Student: The target is a SpoOB alpha-helical domain-containing protein from Planococcaceae: MSKHQSLNVNEVLRFANHDFMNQLQLIKMNLDLGRLEEAKNAVEHTAEQCKTFFSINKMGLPKTIDWIHTLEWRYPSIHVKVETNIDEKINQEADNVVCDYLEGAILHIYEALDPFVDQQLSLQIYASNQQFEIEFHLIGHWSQKEHYHILKHPFIMNEEISFTQNEWHMIITKKEGI

The starting antibody Fv is: VH: EVQLQESGPSLVKPSQTLSLTCSVTGDSVSDNGWSWIRKFPGNKLEYMGYIDVGGSTHYHPSLKSRISITRDTSKNQYYLQLNSVTTEDTATYYCARRFLDYWGQGTSVTVSS VL: DIVLTQSPATLSVTPGDSVSLSCRASQSVSFLLHWYQQKSHESPRLLIKYAEYRESGIPSRFSGSGSGTDFTLSINSVETEDFGMYFCQQSKTRHRTFGGGTKLEIK

Backbone model:
């Protein structure tokens, strides 16, 4: 945990400001080159990232929310993309187990990632109709061959869709009938 | 190797219920999510819905009042029921694993008097 | 619903040609676009996931690109087994939608 532990407020502010400055420089560069449509697209991309930020916060899981927002800064070898369809808060009893399971998943694979291959993690988060689903999909290349452990919890479960040396696809969801 | 096979009637009368079965081999129905897709004349594909690993169902909004997807883990099968069919439900129906990586062969269903 | 518009509707080519198939979404689907092939009398087969990642066992002559609303499937040096229908599909929403398809046929 010490190598990839929580960021303090000053570290968060530095990372967030650096990312924001990069977006501003991209917009300015396109404007300087007379590329107005590309500049507009960069503005729209930045606005979409802000909407995703607010949408993630709707899930109501403070520890997991913080984990998602800081993930790419704590694990820079993974490019992280997040999409959401969140209409309601997830039961807060899920927070610690979901967050800890996701952190463990990253730690299971991180040191085995091939440094010469792009590693992309897609997180899709659904919460509606008293149900939720977090889809974890990592695409790239790694040397790890052992499957990650099955989530053991009274009302949260996982489903492994695939695990190969190029693809790890799994779902975390609420058990039916609970 | 995961294999899926649709079965059911090829002809259904309007206002009746269309009932299809998907038989799964090479995977357990309880270990994954499973979906139904249909292809209309003219090659238009429609994702009808799925049942997830936990047994919860998720349907296309336009079908939500008429569709039911269920499973029987002891038979390793899952099912489609589509109520109150019309000629517009004439299509080839496919079962597929939830993330559409494995598909059945498809079964042609005509809705006609 | 997110509408996916594929163009052209039909593409007539000679084996050995290289081609590009277009898929345009009515709103951003980010990277959540996938490509399927359906040959005559067969079920659809997943080719490309998340815009650019080939499914296992898919030949390297297939490649995908794009993000947001504009996506392209490219086939470098078309082979006779490549003729058939090609569909794009988005997974941003839980009720997936498909494009209308592009028919790749021999000239």
């Amino acid at each position: 945990m010490s190598k990839h532990q929580s960021l303090n407020v000053n570290e968060v502010l530095r990372f967030a400001n650096h990312d924001f400055m990069n977006q501003l420089q991209l917009i300015k560069m396109n404007l300087d080159l007379g590329r107005l449509e590309e500049a507009k697209n960069a503005v729209e991309h930045t606005a979409e990232q802000c909407k995703t930020f607010f949408s993630i916060n709707k899930m109501g899981l403070p520890k997991t929310i913080d984990w998602i927002h800081t993930l790419e800064w704590r694990y820079p070898s993974i490019h992280v993309k997040v999409e959401t369809n969140i209409d309601e808060k997830i039961n807060q009893e899920a927070d610690n187990v979901v967050c800890d399971y996701l952190e463990g998943a990253i730690l299971h694979i991180y040191e085995a990632l091939d440094p010469f291959v792009d590693q992309q993690l897609s997180l899709q988060i659904y919460a509606s109709n008293q149900q939720f689903e977090i889809e974890f999909h990592l695409i790239g290349h790694w040397s790890q061959k052992e499957h990650y452990h099955i989530l053991k919890h009274p009302f949260i479960m996982n489903e492994e869709i695939s695990f190969t040396q190029n693809e790890w696809h799994m779902i975390i969801t609420k058990k039916e009938g609970i | 190797e995961v294999q899926l096979q649709e079965s059911g009637p090829s002809l259904v009368k309007p206002s009746q219920t269309l009932s299809l079965t998907c038989s799964v081999t090479g995977d357990s129905v309880s270990d994954n999510g499973w979906s139904w897709i249909r292809k209309f004349p003219g090659n238009k594909l429609e994702y009808m819905g799925y049942i997830d690993v936990g047994g919860s169902t998720h349907y296309h909004p336009s079908l939500k009042s008429r569709i039911s997807i269920t499973r029987d883990t002891s038979k390793n099968q899952y099912y489609l029921q589509l109520n109150s069919v019309t000629t517009e439900d004439t299509a080839t129906y496919y079962c597929a694993r939830r993330f559409l990586d494995y598909w059945g062969q498809g079964t042609s269903v005509t809705v006609s008097s | 619903d997110i509408v996916l518009t594929q163009s052209p509707a039909t593409l007539s080519v000679t084996p050995g040609d290289s081609v590009s198939l277009s898929c345009r979404a009515s709103q951003s689907v980010s990277f959540l676009l996938h490509w399927y092939q359906q040959k005559s009398h067969e079920s659809p087969r997943l080719l490309i996931k998340y815009a650019e990642y080939r499914e296992s066992g898919i030949p390297s002559r297939f490649s995908g690109s794009g993000s947001g609303t504009d996506f392209t499937l490219s086939i470098n040096s078309v082979e006779t087994e490549d003729f058939g229908m090609y569909f794009c599909q988005q997974s941003k929403t839980r009720h997936r939608t498909f494009g209308g398809g592009t028919k790749l046929e021999i000239k």

Where do they meet?

Tutor: On a face of beta strands, where the target's acidic E83, E133, E135, E159 and E167 mix with hydrophobic I139, M157, I161 and I171. Binder residues carry VH or VL, numbered sequentially along each chain; unlabelled residues are the target's. All structures and binding effects here come from prediction, not laboratory tests.

Student: Should VH S56G with VH F99T be avoided?

Tutor: No, the pair boosts predicted binding and gives the new working design. In CDR-H2, glycine surrenders a hydrogen bond to Q131. In CDR-H3, threonine keeps phenylalanine's packing on I161 and H169 but loses E135 and I171. New hydrogen bonds join VH Y50 to E133 and the VH V53 backbone to E159. Smaller side chains may let the loops settle, though neither mutation can be credited alone.

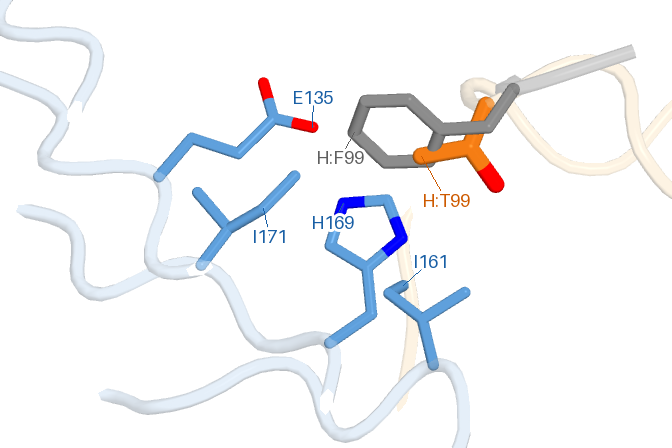
VH F99T beside E135, I161, H169 and I171, with the old side chain gray, the new one orange and target residues blue. Throughout, dashed lines are the polar contacts of just the one model drawn; the discussion ignores those that don't recur across predictions.

Student: Choose one label for VH N32R: beneficial, detrimental or neutral.

Tutor: Detrimental, by prediction. In CDR-H1, arginine packs on E159 and bonds to the E160 backbone, which asparagine only grazes at this stage. However, backbone-mediated hydrogen bonds vanish at E159, I161 and N85, suggesting that the long side chain shifts the fit.

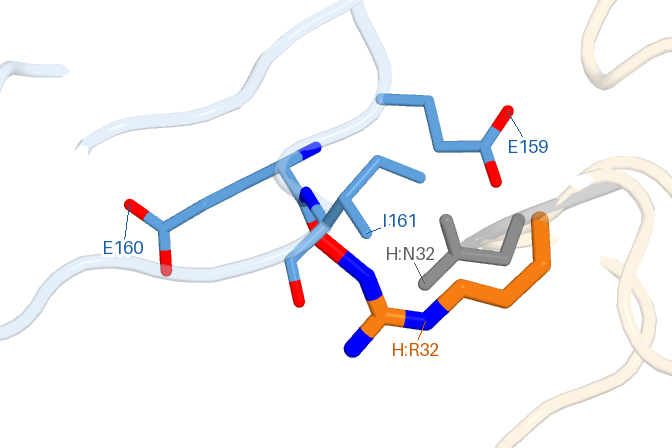
VH N32R beside E159, E160 and I161.

Student: Can VH G56F with VH R98Q be regarded as beneficial?

Tutor: No, the pair is predicted to be strongly detrimental, with no reliable placement on the target. VH R98 in CDR-H3 forms salt bridges with E133 and E159 and rests on I171. Neutral glutamine cannot pair charges, and phenylalanine adds bulk near Q131; either could be responsible.

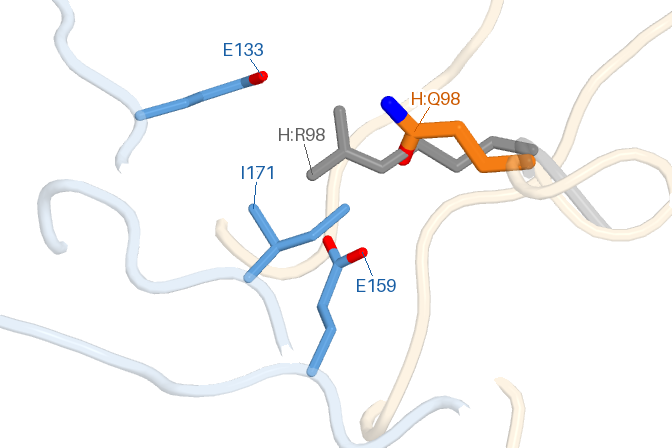
VH R98Q, laid onto the earlier pose, beside E133, E159 and I171.

Student: Which way does VH D52N shift affinity?

Tutor: Upward; affinity likely rises, and the mutation joins the working design. This CDR-H2 aspartate sits near E133, negative against negative. Asparagine keeps the size, probably relieves the repulsion and forms a hydrogen bond with E133.

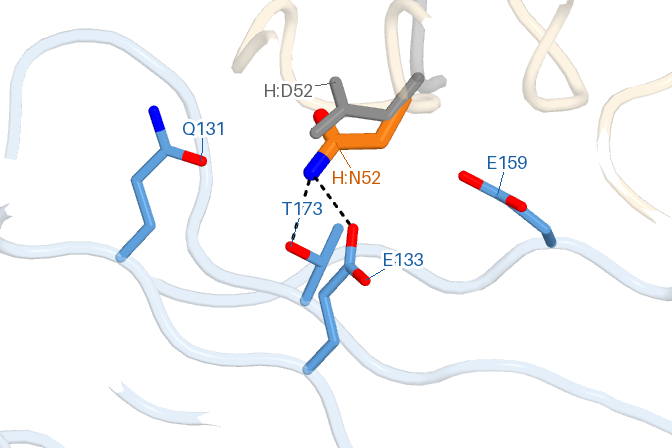
VH D52N beside Q131, E133, E159 and T173.

Student: I'm considering ordering VH V53N with VH R98N. Does it bind better or worse than the working design?

Tutor: Far worse in the prediction, which finds no dependable arrangement. Valine in CDR-H2 packs against M157 and E159, and polar asparagine may suit that spot poorly. The arginine's charge also disappears, so the causes cannot be separated.

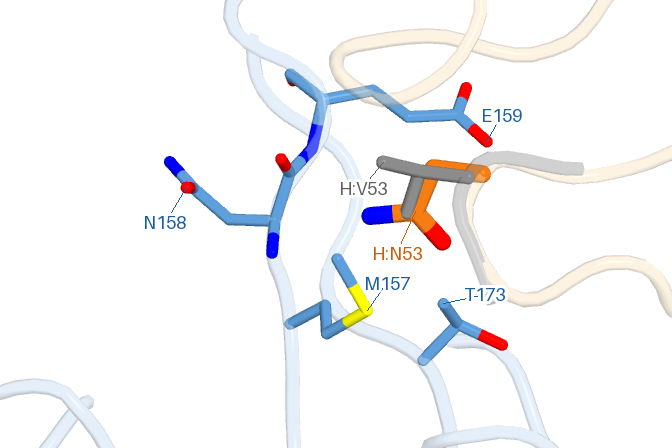
VH V53N, laid onto the earlier pose, beside M157, N158, E159 and T173.

Student: Would VH N52L with VL K49H be a stronger or weaker candidate?

Tutor: Much weaker, the model suggests, and its position is uncertain. Leucine cannot supply asparagine's hydrogen bond to E133. Histidine, shorter and mostly uncharged, is a poor substitute for the framework lysine's salt bridge with E167. Both losses may contribute.

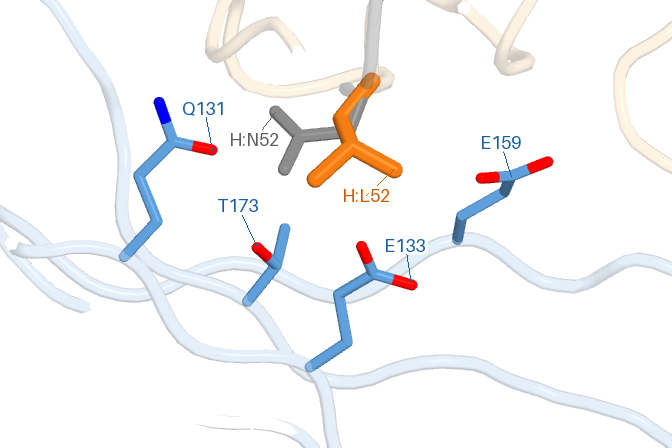
VH N52L beside Q131, E133, E159 and T173.

Student: Should I avoid VH G54A with VL F31W?

Tutor: No, predicted binding improves, and both enter the working design. In CDR-L1, tryptophan retains phenylalanine's packing on K81 and S122 and extends over V82 and E83, while VL K92 gains a salt bridge with E83. In CDR-H2, alanine loses glycine's backbone bond to E176. The broader ring is a plausible explanation, but it is not tested alone.

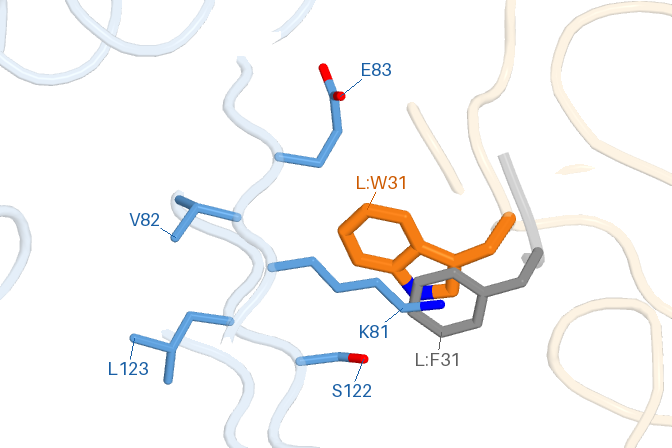
VL F31W beside K81, V82, E83, S122 and L123.

Student: Is VH V53H with VH G56V beneficial, detrimental or neutral?

Tutor: Strongly detrimental, as modelled. Histidine keeps valine's contacts and adds hydrogen bonds to E159 and the M157 backbone, while the new valine packs on Q131. Elsewhere, VH N32 loses its bond to E160 and VH Y50 its packing on E133. Crowding in CDR-H2 is possible, but the contacts don't explain so large a drop.

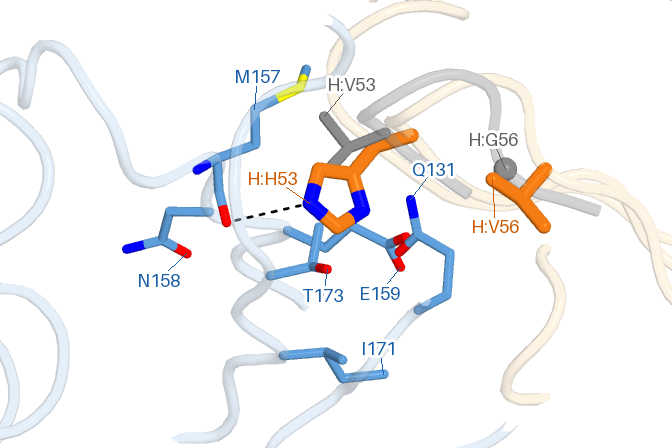
VH V53H and VH G56V beside Q131, M157, N158, E159, I171 and T173.

Student: Does VH R98Y with VL S30P benefit engagement of the target?

Tutor: No, it is predicted to be detrimental. Tyrosine still rests on I171, but offers one hydrogen bond to E133 in place of two salt bridges. Proline in CDR-L1 touches E83 without serine's hydrogen bond. Backbone-mediated bonds along E159 to I161 also rearrange, with a net loss.

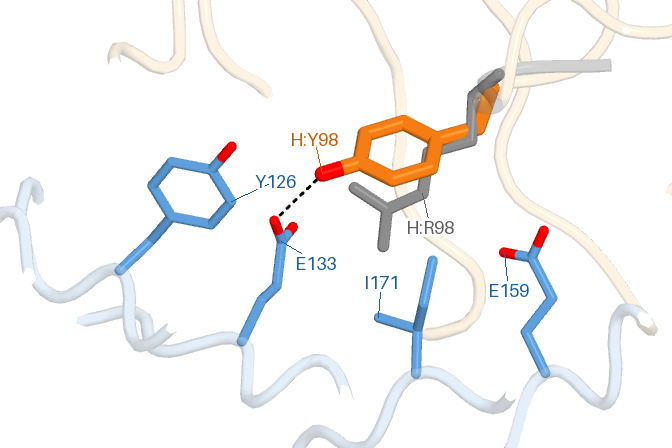
VH R98Y beside Y126, E133, E159 and I171.

Student: Predict the direction of affinity for VH T99S with VL Y50F.

Tutor: Neither direction; affinity is likely about unchanged, so the working design stays. Serine packs on I161 as threonine does. In CDR-L2, phenylalanine loses tyrosine's hydrogen bonds to E135 and H169 but lies against both and H137. The hydroxyl appears dispensable.

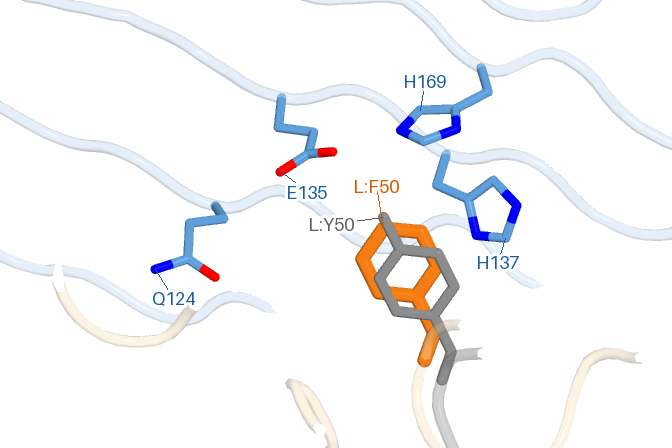
VL Y50F beside Q124, E135, H137 and H169.

Student: If I order VH D31R with VL R96I, should I expect better or worse binding?

Tutor: Neither; predicted binding is about the same. Either CDR-H1 side chain only skirts N158, E159 and E160, and the CDR-L3 mutation removes just a glancing contact with Y126. Both positions seem too peripheral for charge to matter much.

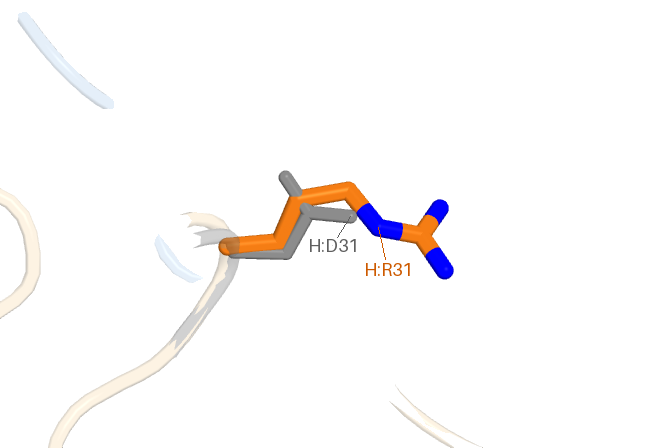
Close-up of VH D31R, with no target residue near enough to draw.

Student: Is VL Y50W a stronger or weaker candidate?

Tutor: Neither; it is predicted to be roughly equivalent. Tryptophan keeps the packing on H137 and H169 and drops the hydrogen bonds. The larger ring seems to fit without adding anything.

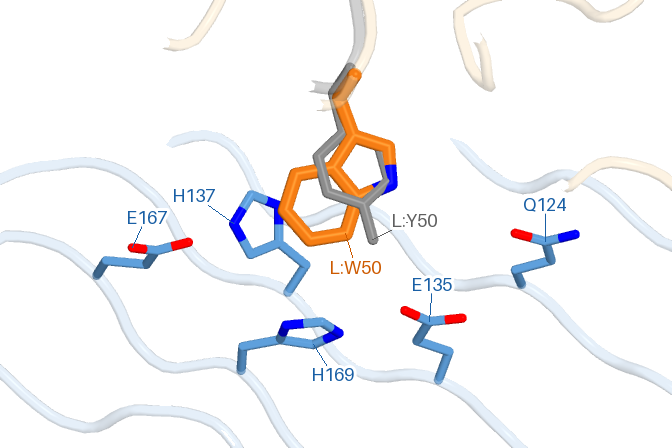
VL Y50W beside Q124, E135, H137, E167 and H169.

Student: Should VH D31H with VH G33Y be avoided?

Tutor: Yes, predicted binding drops sharply, and no convincing complex emerges. Both original CDR-H1 residues make only faint contact around E159. Since VH position 31 tolerates arginine, suspicion falls on tyrosine occupying space that glycine leaves free.

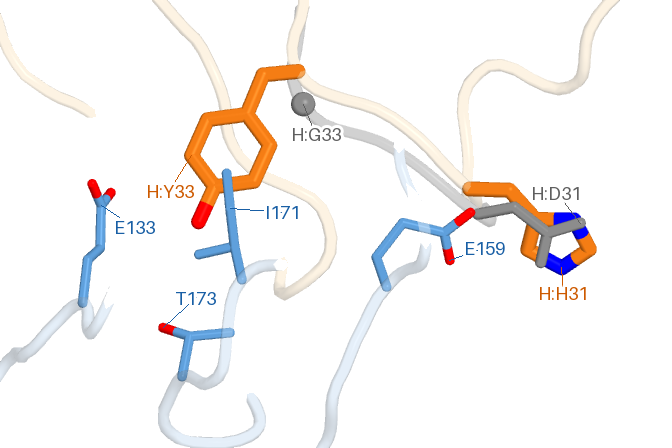
VH G33Y and VH D31H, with E133, E159, I171 and T173 drawn.

Student: Which label fits VH G33N with VL K49G: beneficial, detrimental or neutral?

Tutor: Detrimental, with a large predicted loss and no trustworthy placement. Asparagine adds a side chain near E159, while glycine removes the lysine that pairs with E167. Crowding, lost charge or both could explain it.

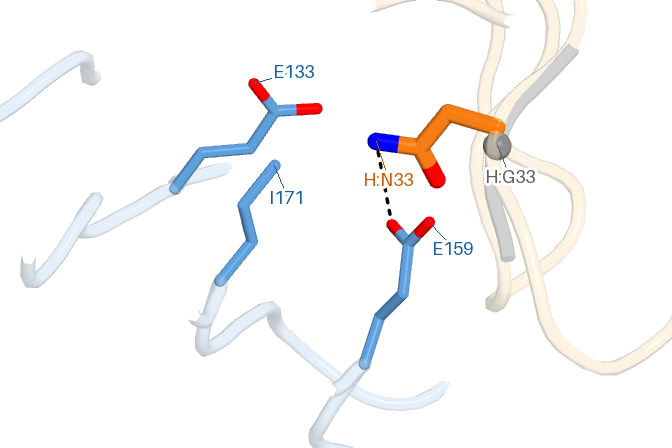
VH G33N beside E133, E159 and I171.

Student: Can VH N32S with VH R98Y count as beneficial?

Tutor: No, the prediction is detrimental. Serine still touches E159 but loses the bond that asparagine makes to the E160 backbone in the working design. Tyrosine again trades two salt bridges for a hydrogen bond, and VH R97 lets go of I161. The repeated loss with tyrosine suggests that the arginine matters.

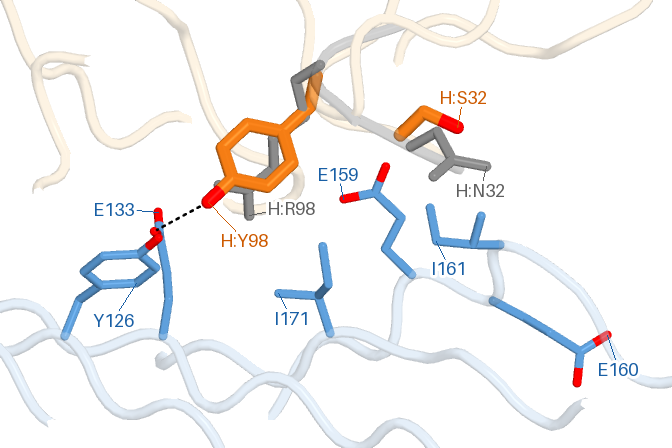
VH R98Y and VH N32S beside Y126, E133, E159, E160, I161 and I171.

Student: In which direction does VL Y50S move affinity?

Tutor: Neither; it likely stays about level. Serine gives up tyrosine's hydrogen bonds and packing, merely brushing H137. With phenylalanine and tryptophan also tolerated, this position apparently contributes less than its contacts suggest.

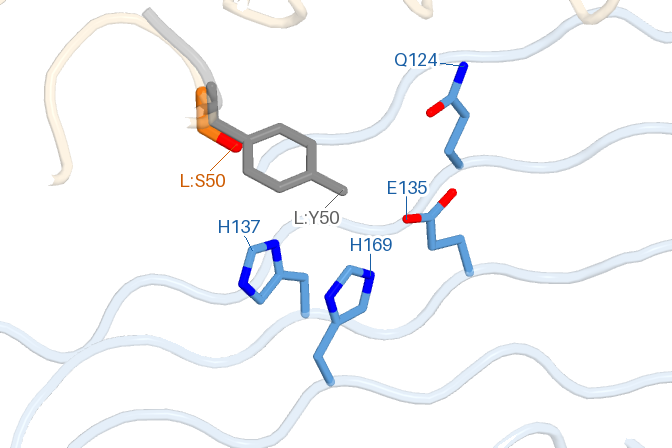
VL Y50S beside Q124, E135, H137 and H169.

Student: Which design comes out best overall?

Tutor: The one carrying VH D52N, VH G54A, VH S56G, VH F99T and VL F31W. It has a confidently modelled interface and is predicted to bind far better than the start: VH: EVQLQESGPSLVKPSQTLSLTCSVTGDSVSDNGWSWIRKFPGNKLEYMGYINVAGGTHYHPSLKSRISITRDTSKNQYYLQLNSVTTEDTATYYCARRTLDYWGQGTSVTVSS VL: DIVLTQSPATLSVTPGDSVSLSCRASQSVSWLLHWYQQKSHESPRLLIKYAEYRESGIPSRFSGSGSGTDFTLSINSVETEDFGMYFCQQSKTRHRTFGGGTKLEIK

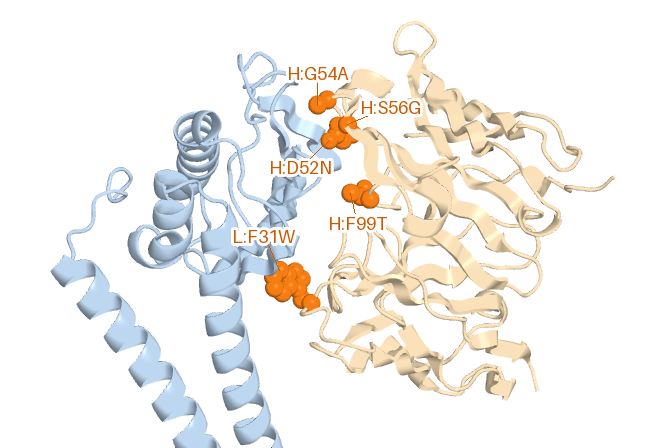
The final complex, target pale blue and binder pale orange, with side chains that differ from the start as orange spheres.

Student: So what does this target want from a binder?

Tutor: The predictions favor positive charges and hydrogen-bond donors facing its glutamates. VH R98 spans E133 and E159, VH N52, VH Y50 and VL R94 also engage E133, VL K49 meets E167, and VL S30 and VL K92 meet E83. Packing comes from compact VH V53 on M157, small VH T99 on I161 and broad VL W31 over K81 to E83. VL position 50 and the peripheral VH 31 and VL 96 look permissive.

They argue against an acid at VH 52 and against replacing VH N32 with arginine. Less certainly, because those mutations come in pairs, they disfavor replacing VH V53, removing the charge of VH R98 or VL K49, and enlarging VH G33 or VH G56.